Editing a minibinder against HisH

In a loop on the surface of our target sits a lysine, a long, greasy stalk with a positive tip, which offers a binder both packing and polar contacts. The target is HisH, a subunit of imidazole glycerol phosphate synthase from Euryarchaeota, and the binder was a 91-residue miniprotein. Every structure and outcome you will hear about was computed, not measured.

The target sequence: MVINSDAVIYAMAKKIAIIDYGLGNLRSIKKGFEKVGAEPFITNDERSIKEADGIVLPGVGAFKSAMDKLEGKESIIYELIDDGKPILGICLGMQILVRESTEGGLIDGLKIIPGRVIKFDGEEMKGLKIPHMGWNNIKINVENPLFEGMKRNYFYFVHSYYVQTDERYVLAESEYGKKFAASIFHPEKKIYGTQFHPEKSGEDGIKILSNFLEMC

The starting binder: MDMREVAAEALEKFVEEGLITEEQKERLLKAINDSPKISDETGDLSDTFIMEFIAYLEYILGDGFSDPEVYSIMYKKLEEILEKYEEEEEQ

Predicted structure:
Amino acid sequence: MVINSDAVIYAMAKKIAIIDYGLGNLRSIKKGFEKVGAEPFITNDERSIKEADGIVLPGVGAFKSAMDKLEGKESIIYELIDDGKPILGICLGMQILVRESTEGGLIDGLKIIPGRVIKFDGEEMKGLKIPHMGWNNIKINVENPLFEGMKRNYFYFVHSYYVQTDERYVLAESEYGKKFAASIFHPEKKIYGTQFHPEKSGEDGIKILSNFLEMC
Amino acid sequence: MDMREVAAEALEKFVEEGLITEEQKERLLKAINDSPKISDETGDLSDTFIMEFIAYLEYILGDGFSDPEVYSIMYKKLEEILEKYEEEEEQ
Repeated sequence: MVINSDAVIYAMAKKIAIIDYGLGNLRSIKKGFEKVGAEPFITNDERSIKEADGIVLPGVGAFKSAMDKLEGKESIIYELIDDGKPILGICLGMQILVRESTEGGLIDGLKIIPGRVIKFDGEEMKGLKIPHMGWNNIKINVENPLFEGMKRNYFYFVHSYYVQTDERYVLAESEYGKKFAASIFHPEKKIYGTQFHPEKSGEDGIKILSNFLEMC
Repeated sequence: MDMREVAAEALEKFVEEGLITEEQKERLLKAINDSPKISDETGDLSDTFIMEFIAYLEYILGDGFSDPEVYSIMYKKLEEILEKYEEEEEQ
């Protein structure tokens, strides 16, 4: 098939479904993906999700509310995973990738990655303000395409809960009173999470969005 | 726009509609007023404010914030207040 230059440019644009829980920060994520040449769209429609080249689970609000909005749609997410489509969870979206959260009682997550979501608490947090809010360094534990081209390893965090999981699923760590998973991944599938907000984290954050797009 | 004024107005409306108690409002105001200035350096200021305000709600309100219906109402009202302030600044 002959592809002219305009058609090739349009045909190469990857469609990124940003899942709408009825919650904020979706515009910043959308702008971030537009900046790296994607065709992002905000949706909660199952058909639209199935047509995407990659899926973003975005990042503010209550764990239970996000899971309630996803009720009945888990099989579509699992189907896309089986088809090899990349998934990126941002902040709350990273947290719902795991088995469960203690936020608002014991609430099931998507159970894609083992682990629990736990509130920052305890003696290690003495003298620290919660939420953890601001810029912080990460340590990348595992060489991975998601973090290719990082310059500063310095990202914007805003969260009161963190993921506790087995080290084999931890892509990067950070520290705020205690060490926590700054990023998680599935070792065999294109499933990633960041506790930080790449869409708010400057040049390195935009590079992460670009790296994710290249996996699509 | 002073994001602390937006937060105060949102919390007042939340009390008026029975979504939070007066005591919860005062705890949230104290937390927000005692914190560093809500960031305006990392992109869309309104999205940044919403993200940070929601994190305070999540931490302080706990189980009450986890009710999806209550959360959706709060978020919608916050957006309405932000839109009002943005329109007034354009005037």

That lysine is the target's Lys200. As we go, the edited residues are always the binder's, and the residues they touch are the target's.

The first trial put proline in place of Ser35, which grazed Lys129, and tyrosine in place of Phe65, which packed on Gly61 and Ala62. When these loop edits were introduced, predicted binding was weakened. No reliable pose emerged, so we cannot tell whether the stiffer backbone or the added hydroxyl was responsible. The starting design stayed.

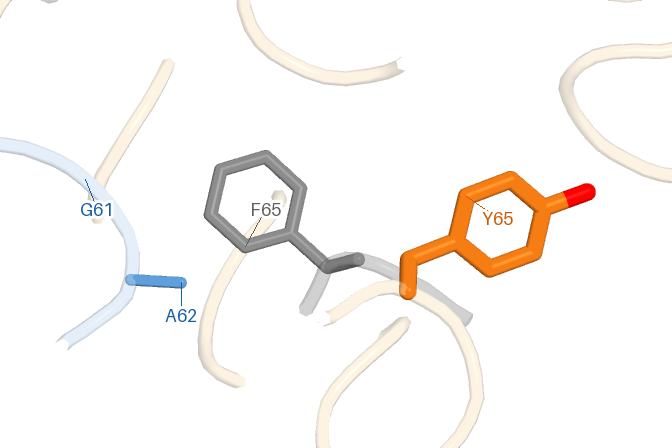
Tyrosine in place of Phe65 beside Gly61 and Ala62, with the old side chain gray, the new one orange and target residues blue. Each close-up shows one of several predicted models, with close polar atoms joined by dashes; the discussion ignores those that don't recur across predictions.

Next, in the third helix, came isoleucine in place of Glu52, which packed on Met133 and hydrogen-bonded to Tyr156, and asparagine in place of Tyr56, which lay against Pro131 and Met133. Upon these edits, the modelled complex formed far more readily. Ile52 packed on Met133 and Tyr156, while Asn56 only brushed Met133. The binder shifted, and its Pro36 and Lys37 gained backbone hydrogen bonds to the target's Tyr156 and Trp135. Perhaps a nonpolar residue suited this greasy patch, or losing the bulky ring let the binder resettle. Both edits were carried forward.

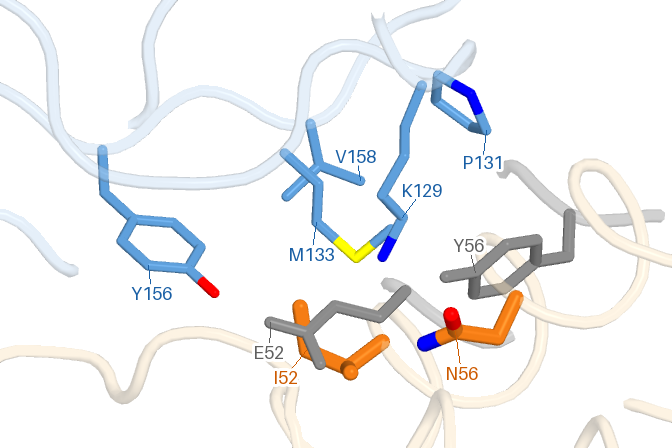
Isoleucine in place of Glu52 and asparagine in place of Tyr56, with Pro131, Met133 and Tyr156.

The third trial put histidine in place of both Met51, nestled among Val60, Val158, His197 and Lys200, and Glu58, which touched Pro131 and hydrogen-bonded to Ser160. This variant, modelled with the target, was seemingly a weaker binder than the best design so far. His51 gained hydrogen bonds to His197 and the Val158 backbone but lost Lys200, and His58 turned to Glu103 and Tyr161. The new bonds may not have repaid the loss of methionine's flexible packing or glutamate's partners. We kept neither edit.

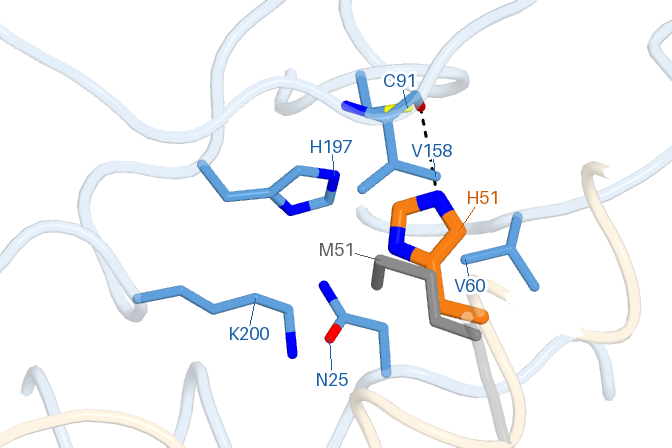
Histidine in place of Met51, among Val60, Val158, His197 and Lys200.

Then came aspartate in place of Asn56, at the fringe of Met133, and arginine in place of Pro68, which skimmed Ser65 from the fourth helix. When these entered the best design so far, predicted binding was greatly weakened, and they were dropped. There was no dependable pose, and such faint original contacts do not explain the drop.

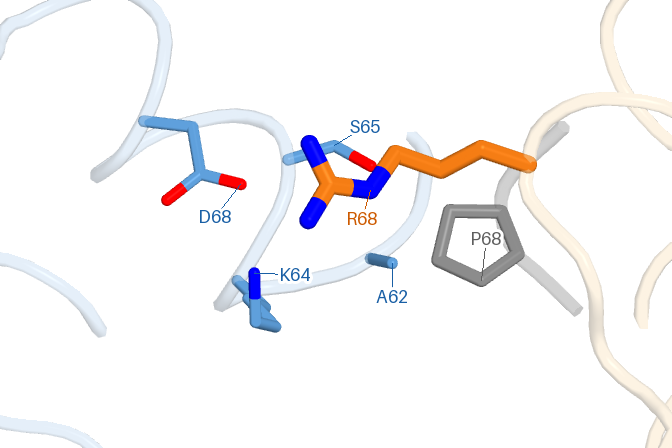
Arginine in place of Pro68, overlaid on the earlier pose near Ser65 and Asp68.

The fifth trial put leucine in place of Ile38, a loop residue resting on Tyr156 and Lys200, and asparagine in place of Asp47. From the third helix, that aspartate hydrogen-bonded to the backbone of Arg27 and Ser28 and made a salt bridge with Lys200. Upon these edits, the computed complex formed far less readily, with no settled pose. Backbone amides at the start of a helix welcome negative charge, so neutralizing it was a plausible cost, though leucine may have contributed. Both were discarded.

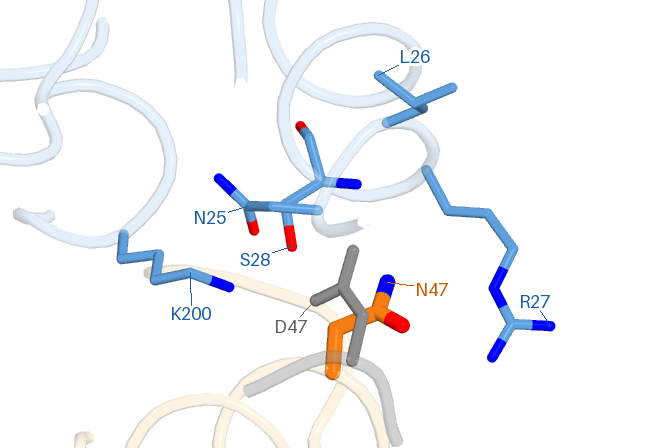
Asparagine in place of Asp47, overlaid on the earlier pose by Arg27, Ser28 and Lys200.

Now take proline in place of Ile38, on Tyr156 and Lys200, with glutamine in place of Ile52, on Met133 and Tyr156. The modelled variant was seemingly a much weaker binder and was set aside. Pro38 kept only Tyr156, and Gln52 hydrogen-bonded to that ring's hydroxyl, much as the original glutamate might have. The pose moved, and the binder's Thr48, Ala55 and Glu58 all lost packing. Restoring polarity at position 52 may have undone the earlier fit.

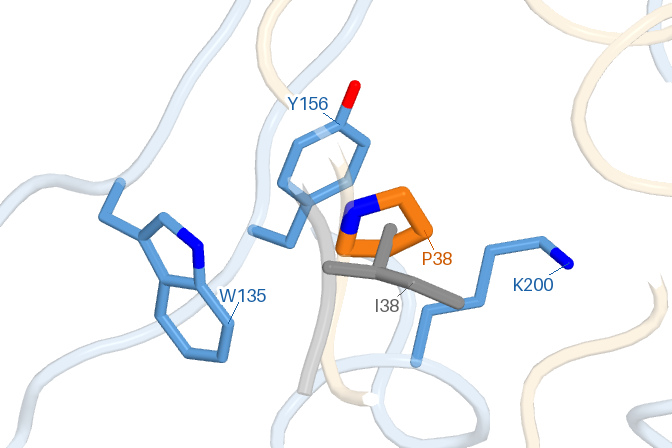
Proline in place of Ile38, with Trp135, Tyr156 and Lys200.

The seventh trial put leucine in place of both Glu58, the partner of Pro131 and Ser160, and Tyr75, which brushed Gly24 and Val60 from the fourth helix. When these were introduced, predicted binding fell sharply and no trustworthy pose remained. Leucine cannot hydrogen-bond to Ser160, which may have mattered. Neither edit stayed.

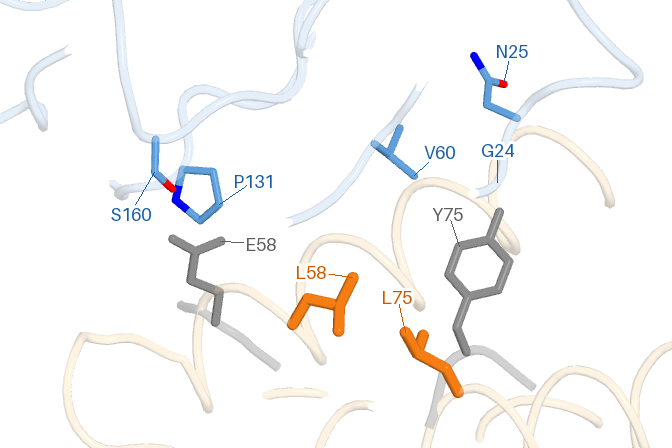
Leucine in place of Glu58 and Tyr75, overlaid on the earlier pose with Gly24, Val60, Pro131 and Ser160.

Next came threonine in place of Ile38, on Tyr156 and Lys200, and methionine in place of Asn56, at the edge of Met133. Upon these edits, the modelled complex formed far less readily, its arrangement uncertain. Threonine might have been too polar for its spot, or methionine too long. The pair was dropped.

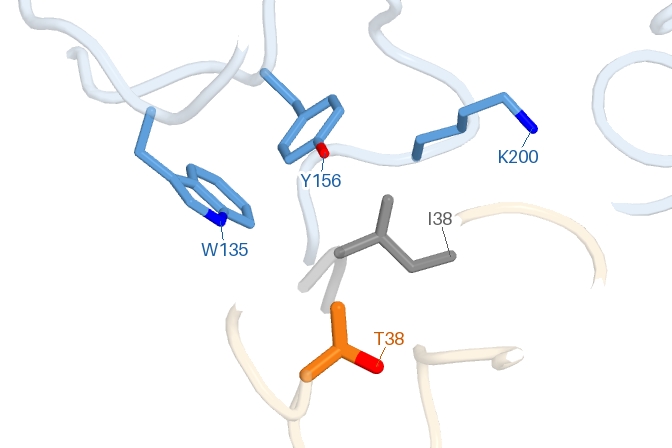
Threonine in place of Ile38, overlaid on the earlier pose with Trp135, Tyr156 and Lys200.

The ninth trial put aspartate in place of Thr42, a loop residue touching Gly202 and Ile206, and isoleucine in place of Ala55, which faced Met133 from the third helix. This variant was seemingly a far weaker binder in the model, with no convincing pose. Charge beside Ile206 or crowding at Met133 could have been responsible. Neither was kept.

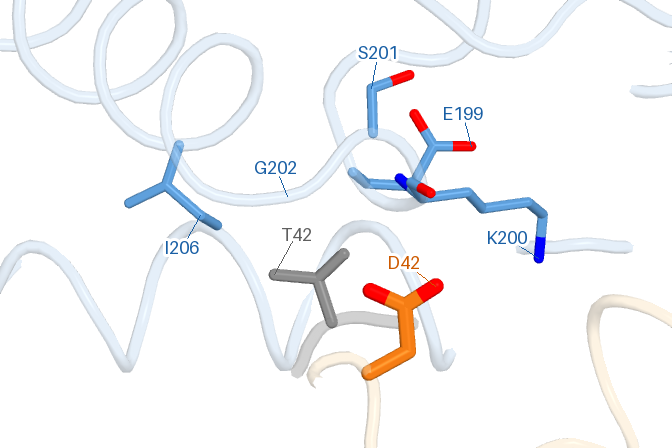
Aspartate in place of Thr42, overlaid on the earlier pose near Gly202 and Ile206.

Then we had glutamate in place of Tyr59, which leaned on Lys129, and again arginine in place of Pro68, barely reaching Ser65. When they entered the best design so far, predicted binding was much weakened, and both were discarded. With no reliable pose, we can only suspect that an opposite charge was a poor substitute for a ring against the lysine, or that Arg68, now in two setbacks, was the trouble.

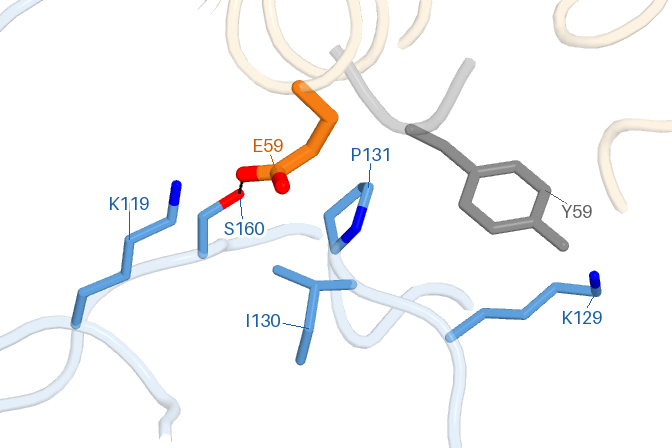
Glutamate in place of Tyr59, with Lys119, Lys129 and Pro131.

The eleventh trial put glutamate in place of Ser39, a loop residue against Trp135, and leucine in place of Ala55, against Met133. Upon these edits, the computed complex formed far less readily and had no clear pose. Both replacements were larger, so space may have been short. They too were dropped.

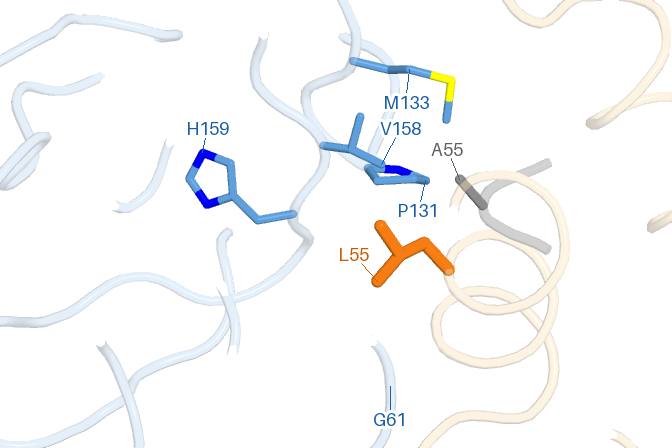
Leucine in place of Ala55, near Pro131, Met133 and Val158.

Next, glycine went in place of both Asp47, with its bonds to Arg27, Ser28 and Lys200, and Ala55, on Met133. The modelled variant was seemingly a far weaker binder, lacking a credible pose. Glycine removes side-chain contacts and tends to loosen helices, and either effect could have counted. We kept neither.

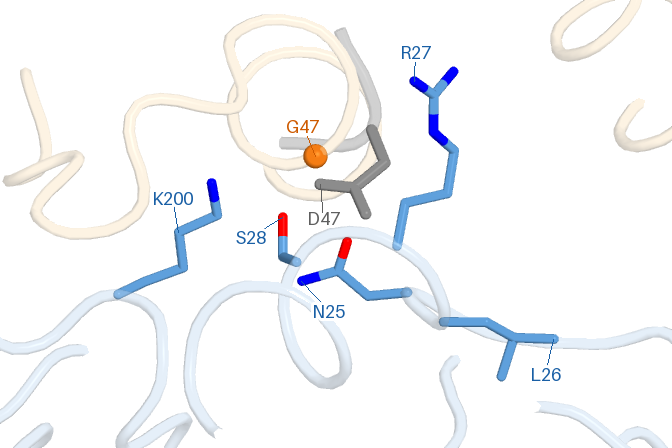
Glycine in place of Asp47, with Asn25, Arg27, Ser28 and Lys200.

The thirteenth trial put isoleucine in place of Ser39, on Trp135, and glutamine in place of Thr48, which packed on and hydrogen-bonded to Lys200 from the third helix. When these were introduced, predicted binding dropped steeply, leaving no firm pose. Again, two short side chains had grown, perhaps beyond the room available. Both were abandoned.

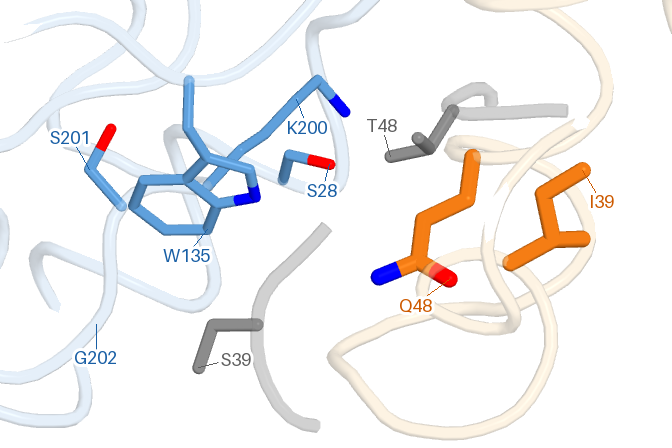
Glutamine in place of Thr48 and isoleucine in place of Ser39, overlaid on the earlier pose with Trp135 and Lys200.

Then proline returned in place of Ile38, on Tyr156 and Lys200, now with glutamate in place of Asp47, which linked Arg27 and Ser28 to Lys200. Upon these edits, the modelled complex formed more readily. Pro38 held both of isoleucine's partners. Glu47 gave up the Lys200 salt bridge but hydrogen-bonded along the backbone of Leu26, Arg27 and Ser28, suggesting that a longer acid capped this helix more fully. Since proline was tolerated here, glutamine became the likelier culprit in the sixth trial. Both edits were carried forward.

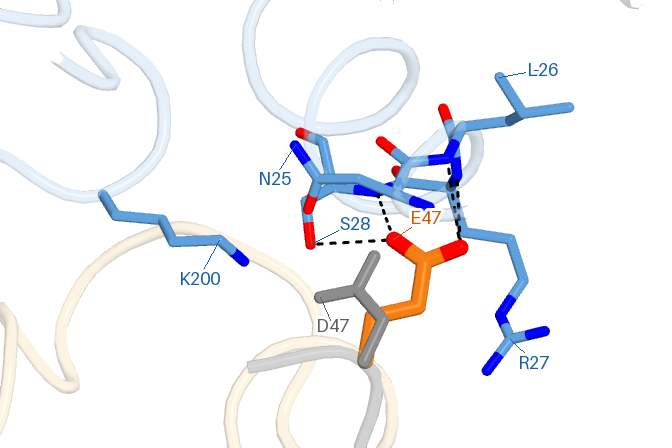
Glutamate in place of Asp47, with Leu26, Arg27, Ser28 and Lys200.

The fifteenth trial put glycine in place of Asp44, a loop residue salt-bridged to Arg27 and Lys31, and alanine in place of Tyr59, on Lys129. This variant, as modelled, was seemingly a much weaker binder, with no dependable pose. Losing the salt bridges, the ring or both probably cost it, and it was set aside.

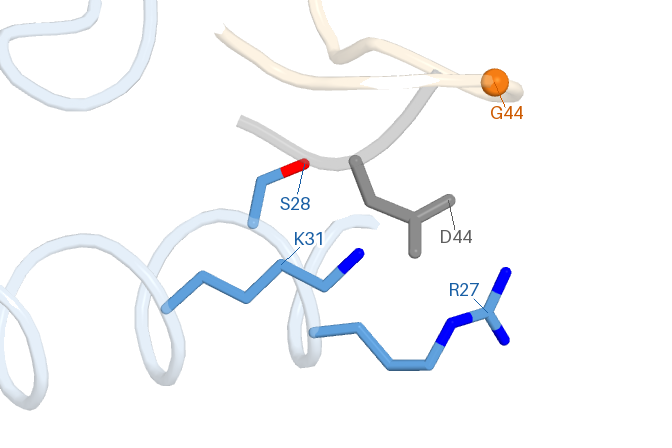
Glycine in place of Asp44, overlaid on the earlier pose with Arg27, Ser28 and Lys31.

Next, alanine went in place of two loop residues: Lys37, whose backbone hydrogen-bonded to Trp135, and Ser66, which had no lasting target contact. When these entered the best design so far, predicted binding was improved. Ala37 kept the backbone bond, Ala66 stayed out of contact, and the binder's Thr42 gained packing on the target's Gly32 and Lys35. The loop may have settled better, though the contacts give no clear cause. Both edits stayed.

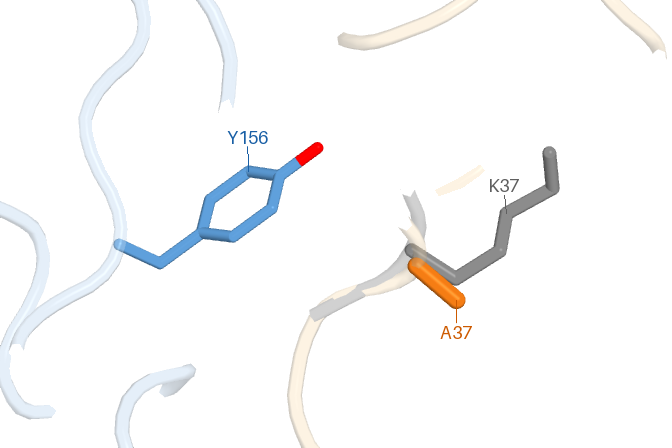
Alanine in place of Lys37, near Tyr156.

That gave the best design overall, predicted to bind far better than the start, with a confidently modelled interface. It carried Ala37, Pro38, Glu47, Ile52, Asn56 and Ala66.

Its sequence: MDMREVAAEALEKFVEEGLITEEQKERLLKAINDSPAPSDETGDLSETFIMIFIANLEYILGDGFADPEVYSIMYKKLEEILEKYEEEEEQ

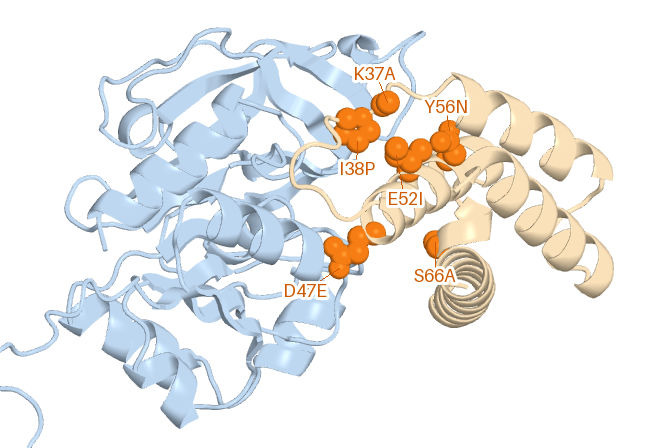
The final complex, with the target pale blue, the binder pale orange and the side chains changed from the start as orange spheres.

So what does this target want? Edits came in pairs, so each preference is an inference. The predictions favor acids at binder positions 44 and 47, facing the target's Arg27 and Lys31 and the backbone from Leu26 to Ser28. They favor methionine at 51 among Val60, Tyr156, Val158, His197 and Lys200, and a hydrogen bond from Thr48 to that lysine. They favor a compact binder loop, Pro36 through Ser39, whose backbone bonds to the target's Trp135, Tyr156 and Lys200, followed by Thr42 against Ile206. Around the target's Met133 they favor alanine at 55 and the pairing of nonpolar Ile52 with modest Asn56, and farther along, Glu58 on Ser160 and Tyr59 on Lys129. They argue against removing those acids, enlarging binder positions 39, 48 or 55, restoring polarity at 52, or placing arginine at 68.